Designing a minibinder against a Eubacteriales cupin

How can a helical binder cover a patch of oily side chains while also satisfying the polar groups around it? This site, on a cupin from Eubacteriales, combines largely hydrophobic strands with loops that carry charges and backbone hydrogen-bonding groups.

The target sequence, which may be one domain of the protein, is: MVLKKENMSTVVRSRLKGGRGDISFLNFADCTGFRNCRLLSEMTLPVGASIGEHTHENESEYYIISEGTGLAVDNGVERIVEKGDLVVTNHGESHKLVNTGDVPLKAIAIIVTYQQ

The starting binder, with 63 residues and two helices at the interface, is: GEEEEEQQELQEFRQEMIIGLYLYLQKNDDDDDDDDEIIQKIVEFFKAFNEANEEFIKKLKQR

Modelled complex:
């Protein structure tokens, strides 16, 4: 199967979860065709941008850092993240992501829901 | 109860699959791969994930 990039949707979200800046999501596929997946995208955080701290319920979110350097807050614990790192946030857990680097921070974001 | 245990098994199964994708992407992070090739691998994984997830749920319900 060949997926063409020009047929993928792009959504920009401003001040996501109370964060800073405009974060773009390149949606790889329409998740309505996949059971227990509601997000399958590449996020791009411009320099200084952030996703505010928030809690997930009845789902898990995965960030696979693909470019850049940032700060992840994982249940209140700050961690430096860079290309190749995985952030996992399960039900009842909170996270935040900040681009603290000098290039765009990119992450593959996946949300797997517990119920359909 | 039993429903809570089945949900825990599902979460563990699903998480193991996503971690498997992550590990696959790390081992196959070729500098020559562009974003489109990486995206293709991820979406192909999610087709397989969807089938495996459905099958796992079906097997749990047969217990």
């Amino acid at each position: 199967m060949v997926l063409k990039k020009e047929n993928m949707s792009t959504v920009v979200r401003s001040r996501l979860k109370g964060g800073r800046g405009d974060i773009s999501f390149l949606n790889f596929a329409d998740c309505t065709g996949f059971r227990n997946c509601r997000l399958l995208s590449e996020m791009t955080l411009p320099v200084g941008a952030s996703i505010g701290e928030h809690t997930h319920e009845n789902e898990s979110e995965y960030y696979i850092i693909s470019e850049g350097t940032g700060l992840a807050v994982d249940n209140g614990v700050e961690r430096i993240v860079e290309k190749g790192d995985l952030v996992v946030t399960n039900h009842g857990e909170s996270h935040k992501l900040v681009n603290t680097g000098d290039v765009p921070l990119k992450a593959i974001a996946i949300i797997v829901t517990y119920q359909q | 109860g039993e429903e809570e245990e089945e949900q825990q098994e599902l979460q563990e199964f699903r998480q193991e699959m996503i971690i498997g994708l992550y590990l696959y992407l790390q081992k196959n992070d070729d500098d020559d791969d562009d974003d489109d090739e990486i995206i293709q691998k991820i979406v192909e994984f999610f087709k397989a994930f969807n089938e495996a997830n459905e099958e796992f749920i079906k097997k749990l319900k047969q217990r």

Every structure here is computed, and every effect on binding is a judgment drawn from a prediction model's rating of the interface, with nothing measured. Each candidate is made from the best design so far and compared with it.

1. What happens when the binder changes Arg14 to Gln, Gln40 to Asn and Lys47 to Ile? Predicted binding is improved. Gln14 still touches target Val112, but hydrogen-bonds to the Thr113 backbone in place of Asn36 and the Tyr114 backbone. Asn40 trades a backbone hydrogen bond with target Met1 for one with Leu3, and rests against Val2 and Leu3. Ile47 keeps the contact with target Met1 and adds Phe34. No change can be credited alone, and all three are carried forward.

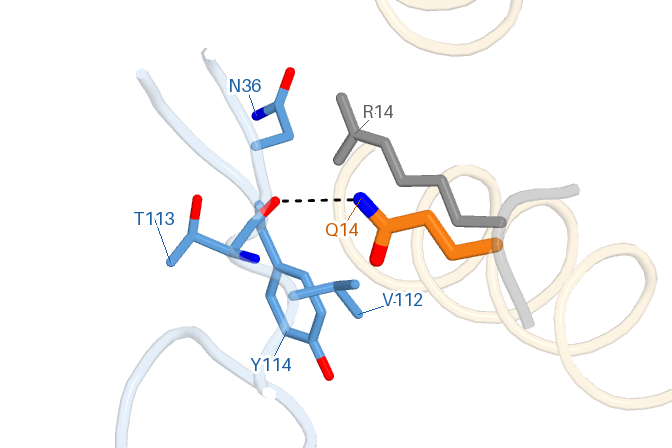
Arg14 to Gln, with the old side chain gray, the new one orange and target Asn36, Val112, Thr113 and Tyr114 blue. Throughout, dashed lines are the polar contacts of just the one model drawn; the text goes by what most predictions agree on, which may be fewer bonds.

2. How does Ile42 to Thr fare in the binder's second helix? The candidate ranks worse and is dropped. Isoleucine lies against target Phe28 and Leu40, whereas threonine reaches only Phe28. A smaller side chain bearing a hydroxyl probably suits this oily patch less well.

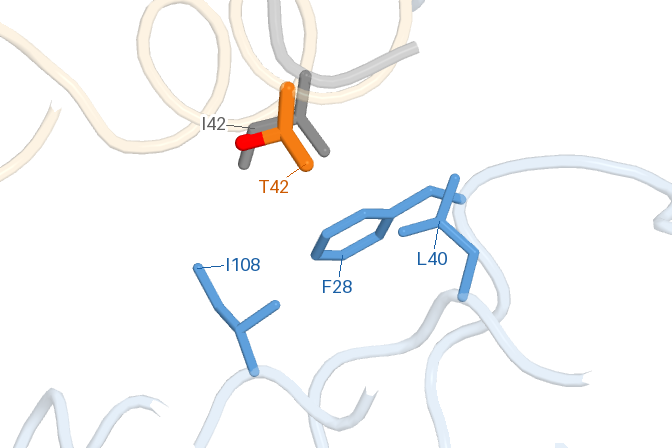
Ile42 to Thr beside target Phe28, Leu40 and Ile108.

3. What does Asn50 to Ser do? Computed binding goes up, and the change is kept. Serine preserves the contact with target Phe34 and the hydrogen bond to the Arg35 backbone, and now also nestles against Arg35. Binder Phe49 meets target Asn36, although binder Ile18 and Ile47 lose some packing. A closer fit to this loop may explain the gain.

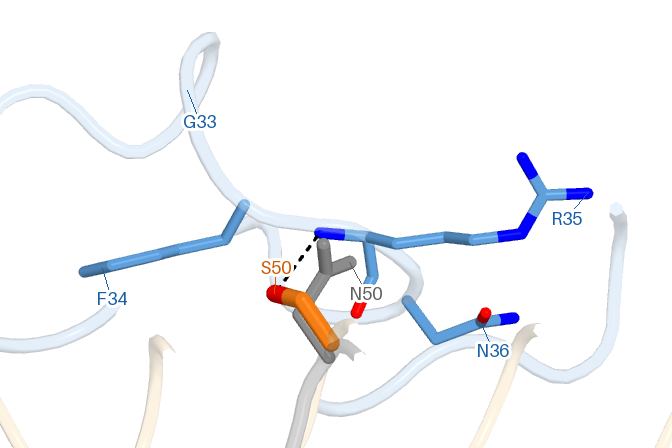
Asn50 to Ser beside target Phe34, Arg35 and Asn36.

4. What follows from Phe46 to Gln? The predicted effect is negative, so Phe46 stays. Its ring sits among target Phe34, Cys37, Leu40 and Ile110, and glutamine loses Ile110. An amide probably gives up water here without finding good polar partners in return.

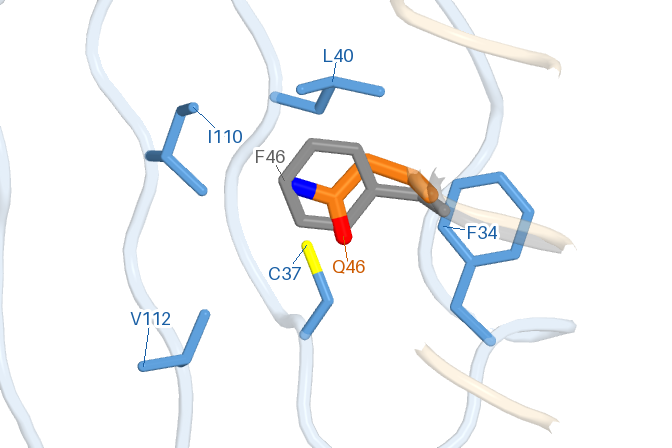
Phe46 to Gln among target Phe34, Cys37, Leu40 and Ile110.

5. How do Gln7 to Arg, Ser50 to Asp and Glu54 to Gln perform together? Predicted binding is essentially unchanged, and none is kept. Arg7 adds target His91 to the existing Tyr114 contact, Asp50 forms a salt bridge with target Arg35, and Gln54 gains a hydrogen bond to target Asn36. These polar interactions may only repay the cost of displacing water.

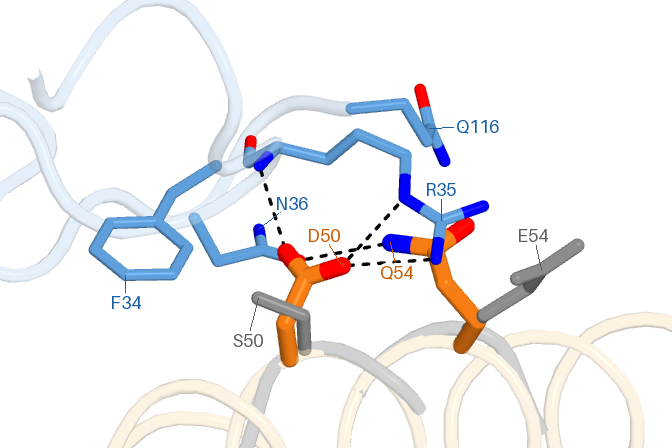
Ser50 to Asp and Glu54 to Gln near target Phe34, Arg35 and Asn36.

6. What about Ser50 to Asp alone? It ranks about the same, so serine remains. Aspartate adds the salt bridge to target Arg35 and a hydrogen bond to the Asn36 backbone, while binder Phe46 and Phe49 lose some packing. Aspartate is about as large as asparagine, so smallness alone is unlikely to explain serine's advantage. Both serine and aspartate lie against Arg35, which asparagine does not.

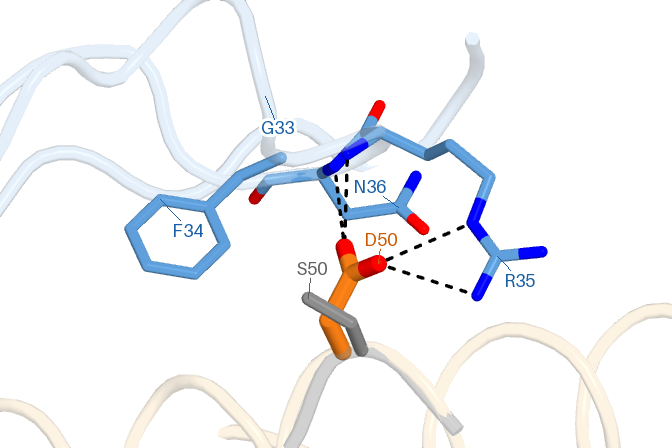
Ser50 to Asp beside target Phe34, Arg35 and Asn36.

7. What is the effect of Gln14 to Trp? The candidate is predicted to bind far more weakly and is discarded. Tryptophan touches target Asn36 as well as Val112, but loses the hydrogen bond to the Thr113 backbone. Binder Gln11 also loses its hydrogen bond to target Tyr114. Both arginine and glutamine at position 14 bond to the target backbone, which suggests that a flexible donor fits better than a bulky ring.

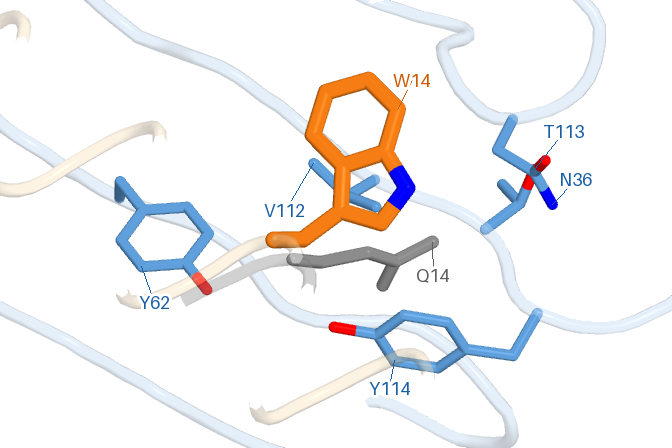
Gln14 to Trp near target Asn36, Val112, Thr113 and Tyr114.

8. Where do Gln7 to Arg, Ile42 to Thr and Phe46 to Gln leave the design? Computed binding goes down sharply, and none is kept. Arg7 adds target His91, and Thr42 holds both target Phe28 and Leu40 this time, but Gln46 again loses target Ile110. The changes at 42 and 46 are each unfavorable alone, so their costs probably accumulate.

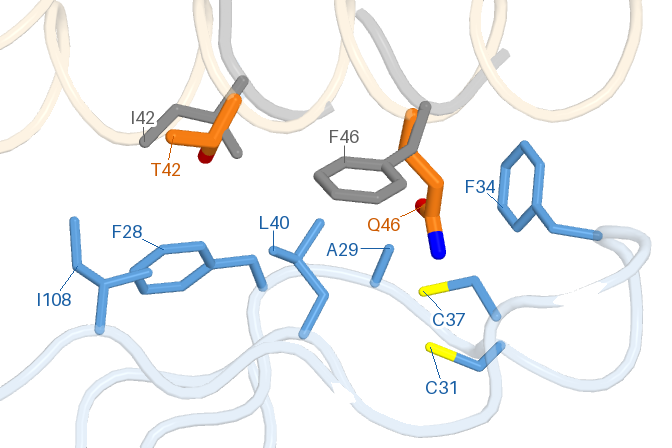
Phe46 to Gln and Ile42 to Thr near target Phe28, Phe34, Cys37 and Leu40.

9. What comes of Glu6 to Ile, Gln7 to Arg and Gln11 to Glu? The predicted effect is roughly neutral, and the changes are set aside. Position 6 has no stable target contact with either residue. Arg7 reaches target His91, and Glu11 hydrogen-bonds to that residue's backbone while keeping target Asn90 and Tyr114. The extra contacts bring no evident benefit.

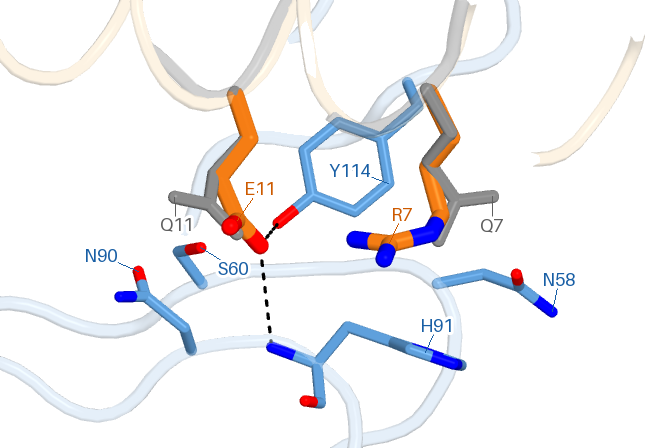
Gln11 to Glu and Gln7 to Arg near target Asn90, His91 and Tyr114.

10. How does a candidate with Gln11 to Glu, Ile42 to Thr and Phe46 to Gln compare? It ranks far worse and is dropped. Glu11 and Thr42 retain their predecessors' partners, but Gln46 loses target Ile110 and binder Val43 loses target Ala29. Placing two polar side chains on the hydrophobic patch is again the likely cause.

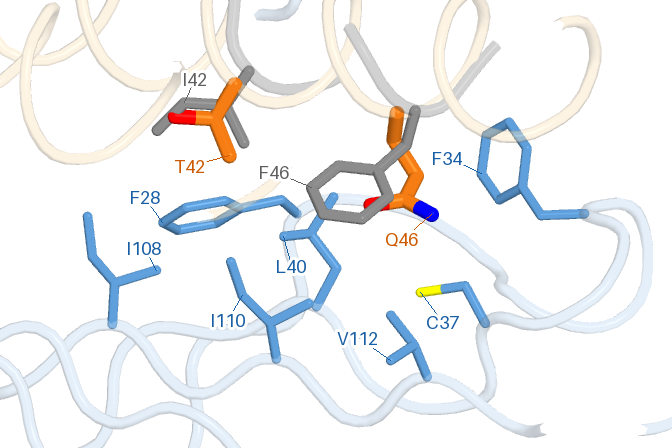
Phe46 to Gln and Ile42 to Thr near target Phe28, Phe34, Leu40 and Ile110.

11. What do Asp35 to Glu, Phe46 to Gln and Ala52 to Glu do together? Predicted binding is greatly reduced, and none is kept. Glu35 preserves the salt bridge to target Lys5, and position 52 makes no lasting contact either way. Gln46 loses target Cys37 and Ile110, while binder Ser50 lets go of target Arg35. Removing the ring probably contributes, but the other changes may deepen the loss.

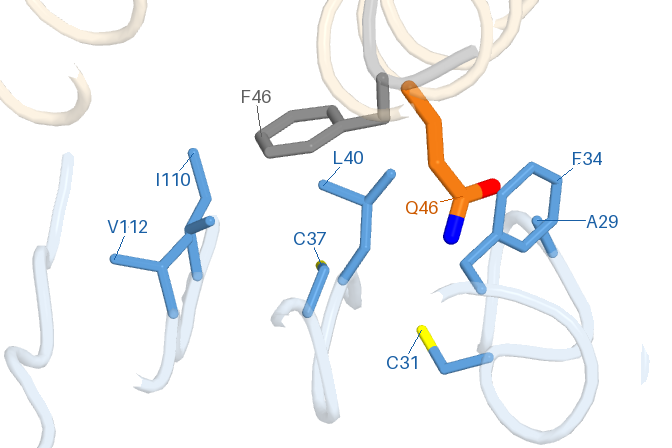
Phe46 to Gln beside target Phe34, Cys37, Leu40 and Ile110.

12. What happens with Gln7 to Met, Gln11 to Ile and Tyr22 to Arg? The predicted effect is strongly negative, so the candidate is discarded. Met7 still touches target Tyr114, but Ile11 gives up the hydrogen bond to it and the contact with target Asn90. Arg22 keeps target Ile64, Leu86 and the Gly84 backbone hydrogen bond, yet no longer lies against Gly84. Losing either the flat ring or the polar group at 11 could be responsible.

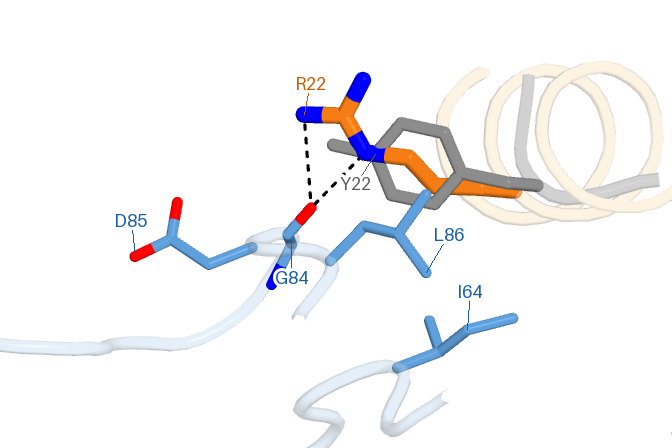
Tyr22 to Arg beside target Ile64, Gly84 and Leu86.

13. How does Glu54 to Gln fare alone? Computed binding holds about level, and Glu54 stays. Both side chains rest against target Arg35 without a salt bridge, so the negative charge appears dispensable.

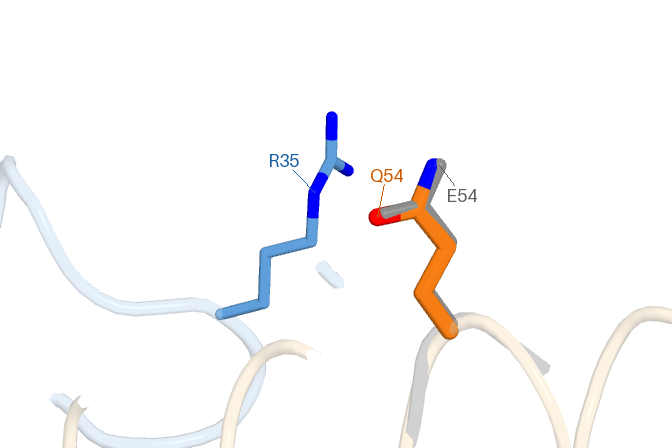
Glu54 to Gln beside target Arg35.

14. What results from Gln11 to Glu, Gln15 to Glu and Gln26 to Lys? The candidate ranks about the same and is not adopted. Glu11 adds a hydrogen bond to the target His91 backbone, Glu15 exchanges contact with target Tyr62 for a hydrogen bond to Asn90, and Lys26 only grazes target Gly84, where glutamine packs. These shifts may be small or may cancel.

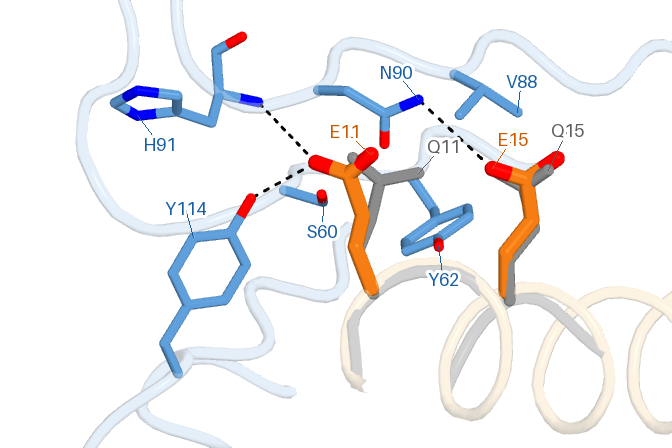
Gln11 to Glu and Gln15 to Glu near target Tyr62, Asn90, His91 and Tyr114.

15. What about Gln11 to Lys, Tyr22 to Ile and Asn53 to Ser? The candidate ranks far worse and is dropped. Beforehand, Gln11 meets target Asn90 and Tyr114, Tyr22 covers target Ile64, Gly84 and Leu86, and Asn53 touches target Asn36. The altered binder cannot be placed reliably on the target, so there are no new contacts to explain the result.

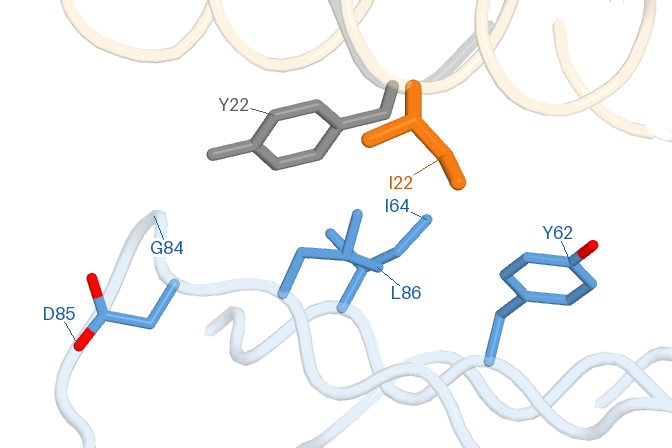
Tyr22 to Ile with target Ile64, Gly84 and Leu86.

16. How do Gln11 to Glu, Asp36 to Glu and Ser50 to Asp compare? Predicted binding is about unchanged, and none is kept. Glu11 has the same partners as glutamine. Binder Glu36 settles against target Leu3, Lys4 and Lys5, which the shorter aspartate only brushes, and hydrogen-bonds to the Lys5 backbone. Asp50 again pairs with target Arg35. Lost packing at binder Phe46 and Phe49 may offset these gains.

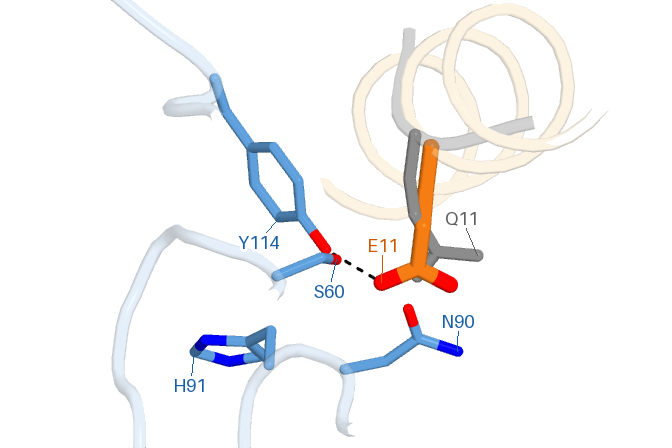
Gln11 to Glu near target Asn90, His91 and Tyr114.

17. What does Gln11 to Glu do by itself? The predicted effect is about neutral, so Gln11 remains. Either residue touches target Asn90 and hydrogen-bonds to Tyr114, suggesting that shape and hydrogen bonding matter more here than the added charge.

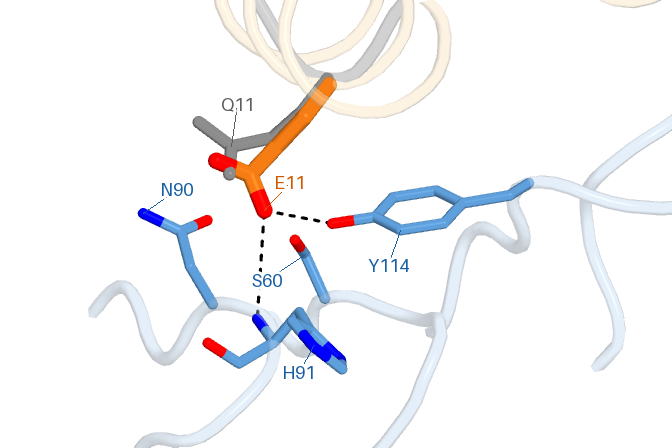
Gln11 to Glu beside target Ser60, Asn90, His91 and Tyr114.

The best design overall is candidate 3, which carries Arg14 to Gln, Gln40 to Asn, Lys47 to Ile and Asn50 to Ser. It ranks far better than the start, and its interface is predicted with confidence.

Its sequence is: GEEEEEQQELQEFQQEMIIGLYLYLQKNDDDDDDDDEIINKIVEFFIAFSEANEEFIKKLKQR

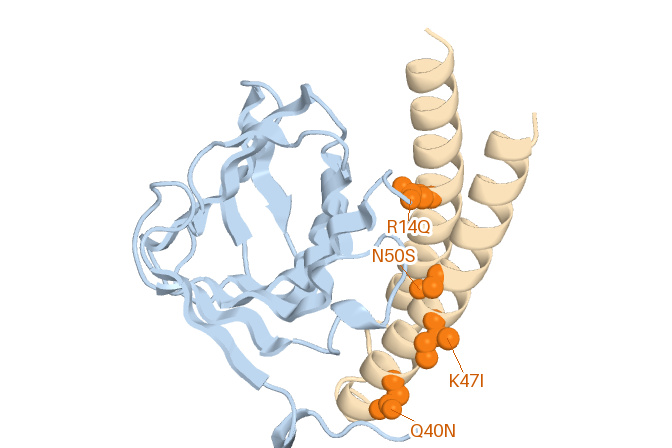
The final complex, with the target pale blue, the binder pale orange and the side chains that differ from the start as orange spheres.

What does this target want from a binder? The predictions favor a hydrophobic center, with binder Ile42 on target Phe28 and Leu40, and binder Phe46 among target Phe34, Cys37, Leu40 and Ile110. Around it they favor side chains that hydrogen-bond to the target's backbone: Gln14 to target Thr113, and serine or aspartate at 50 to target Arg35. Binder Asn40, bonded to target Leu3, and Tyr22, spread over target Ile64, Gly84 and Leu86, also look worth keeping, though that evidence comes only from grouped changes. Binder position 11 accepts glutamine or glutamate against target Tyr114.

The predictions argue against polar replacements at binder positions 42 and 46, a bulky ring at 14, and giving up Tyr22 together with a glutamine-like residue at 11. The extra salt bridges and hydrogen bonds tried around the rim bring no clear predicted gain, so preserving the hydrophobic center and its neighboring backbone hydrogen bonds comes first.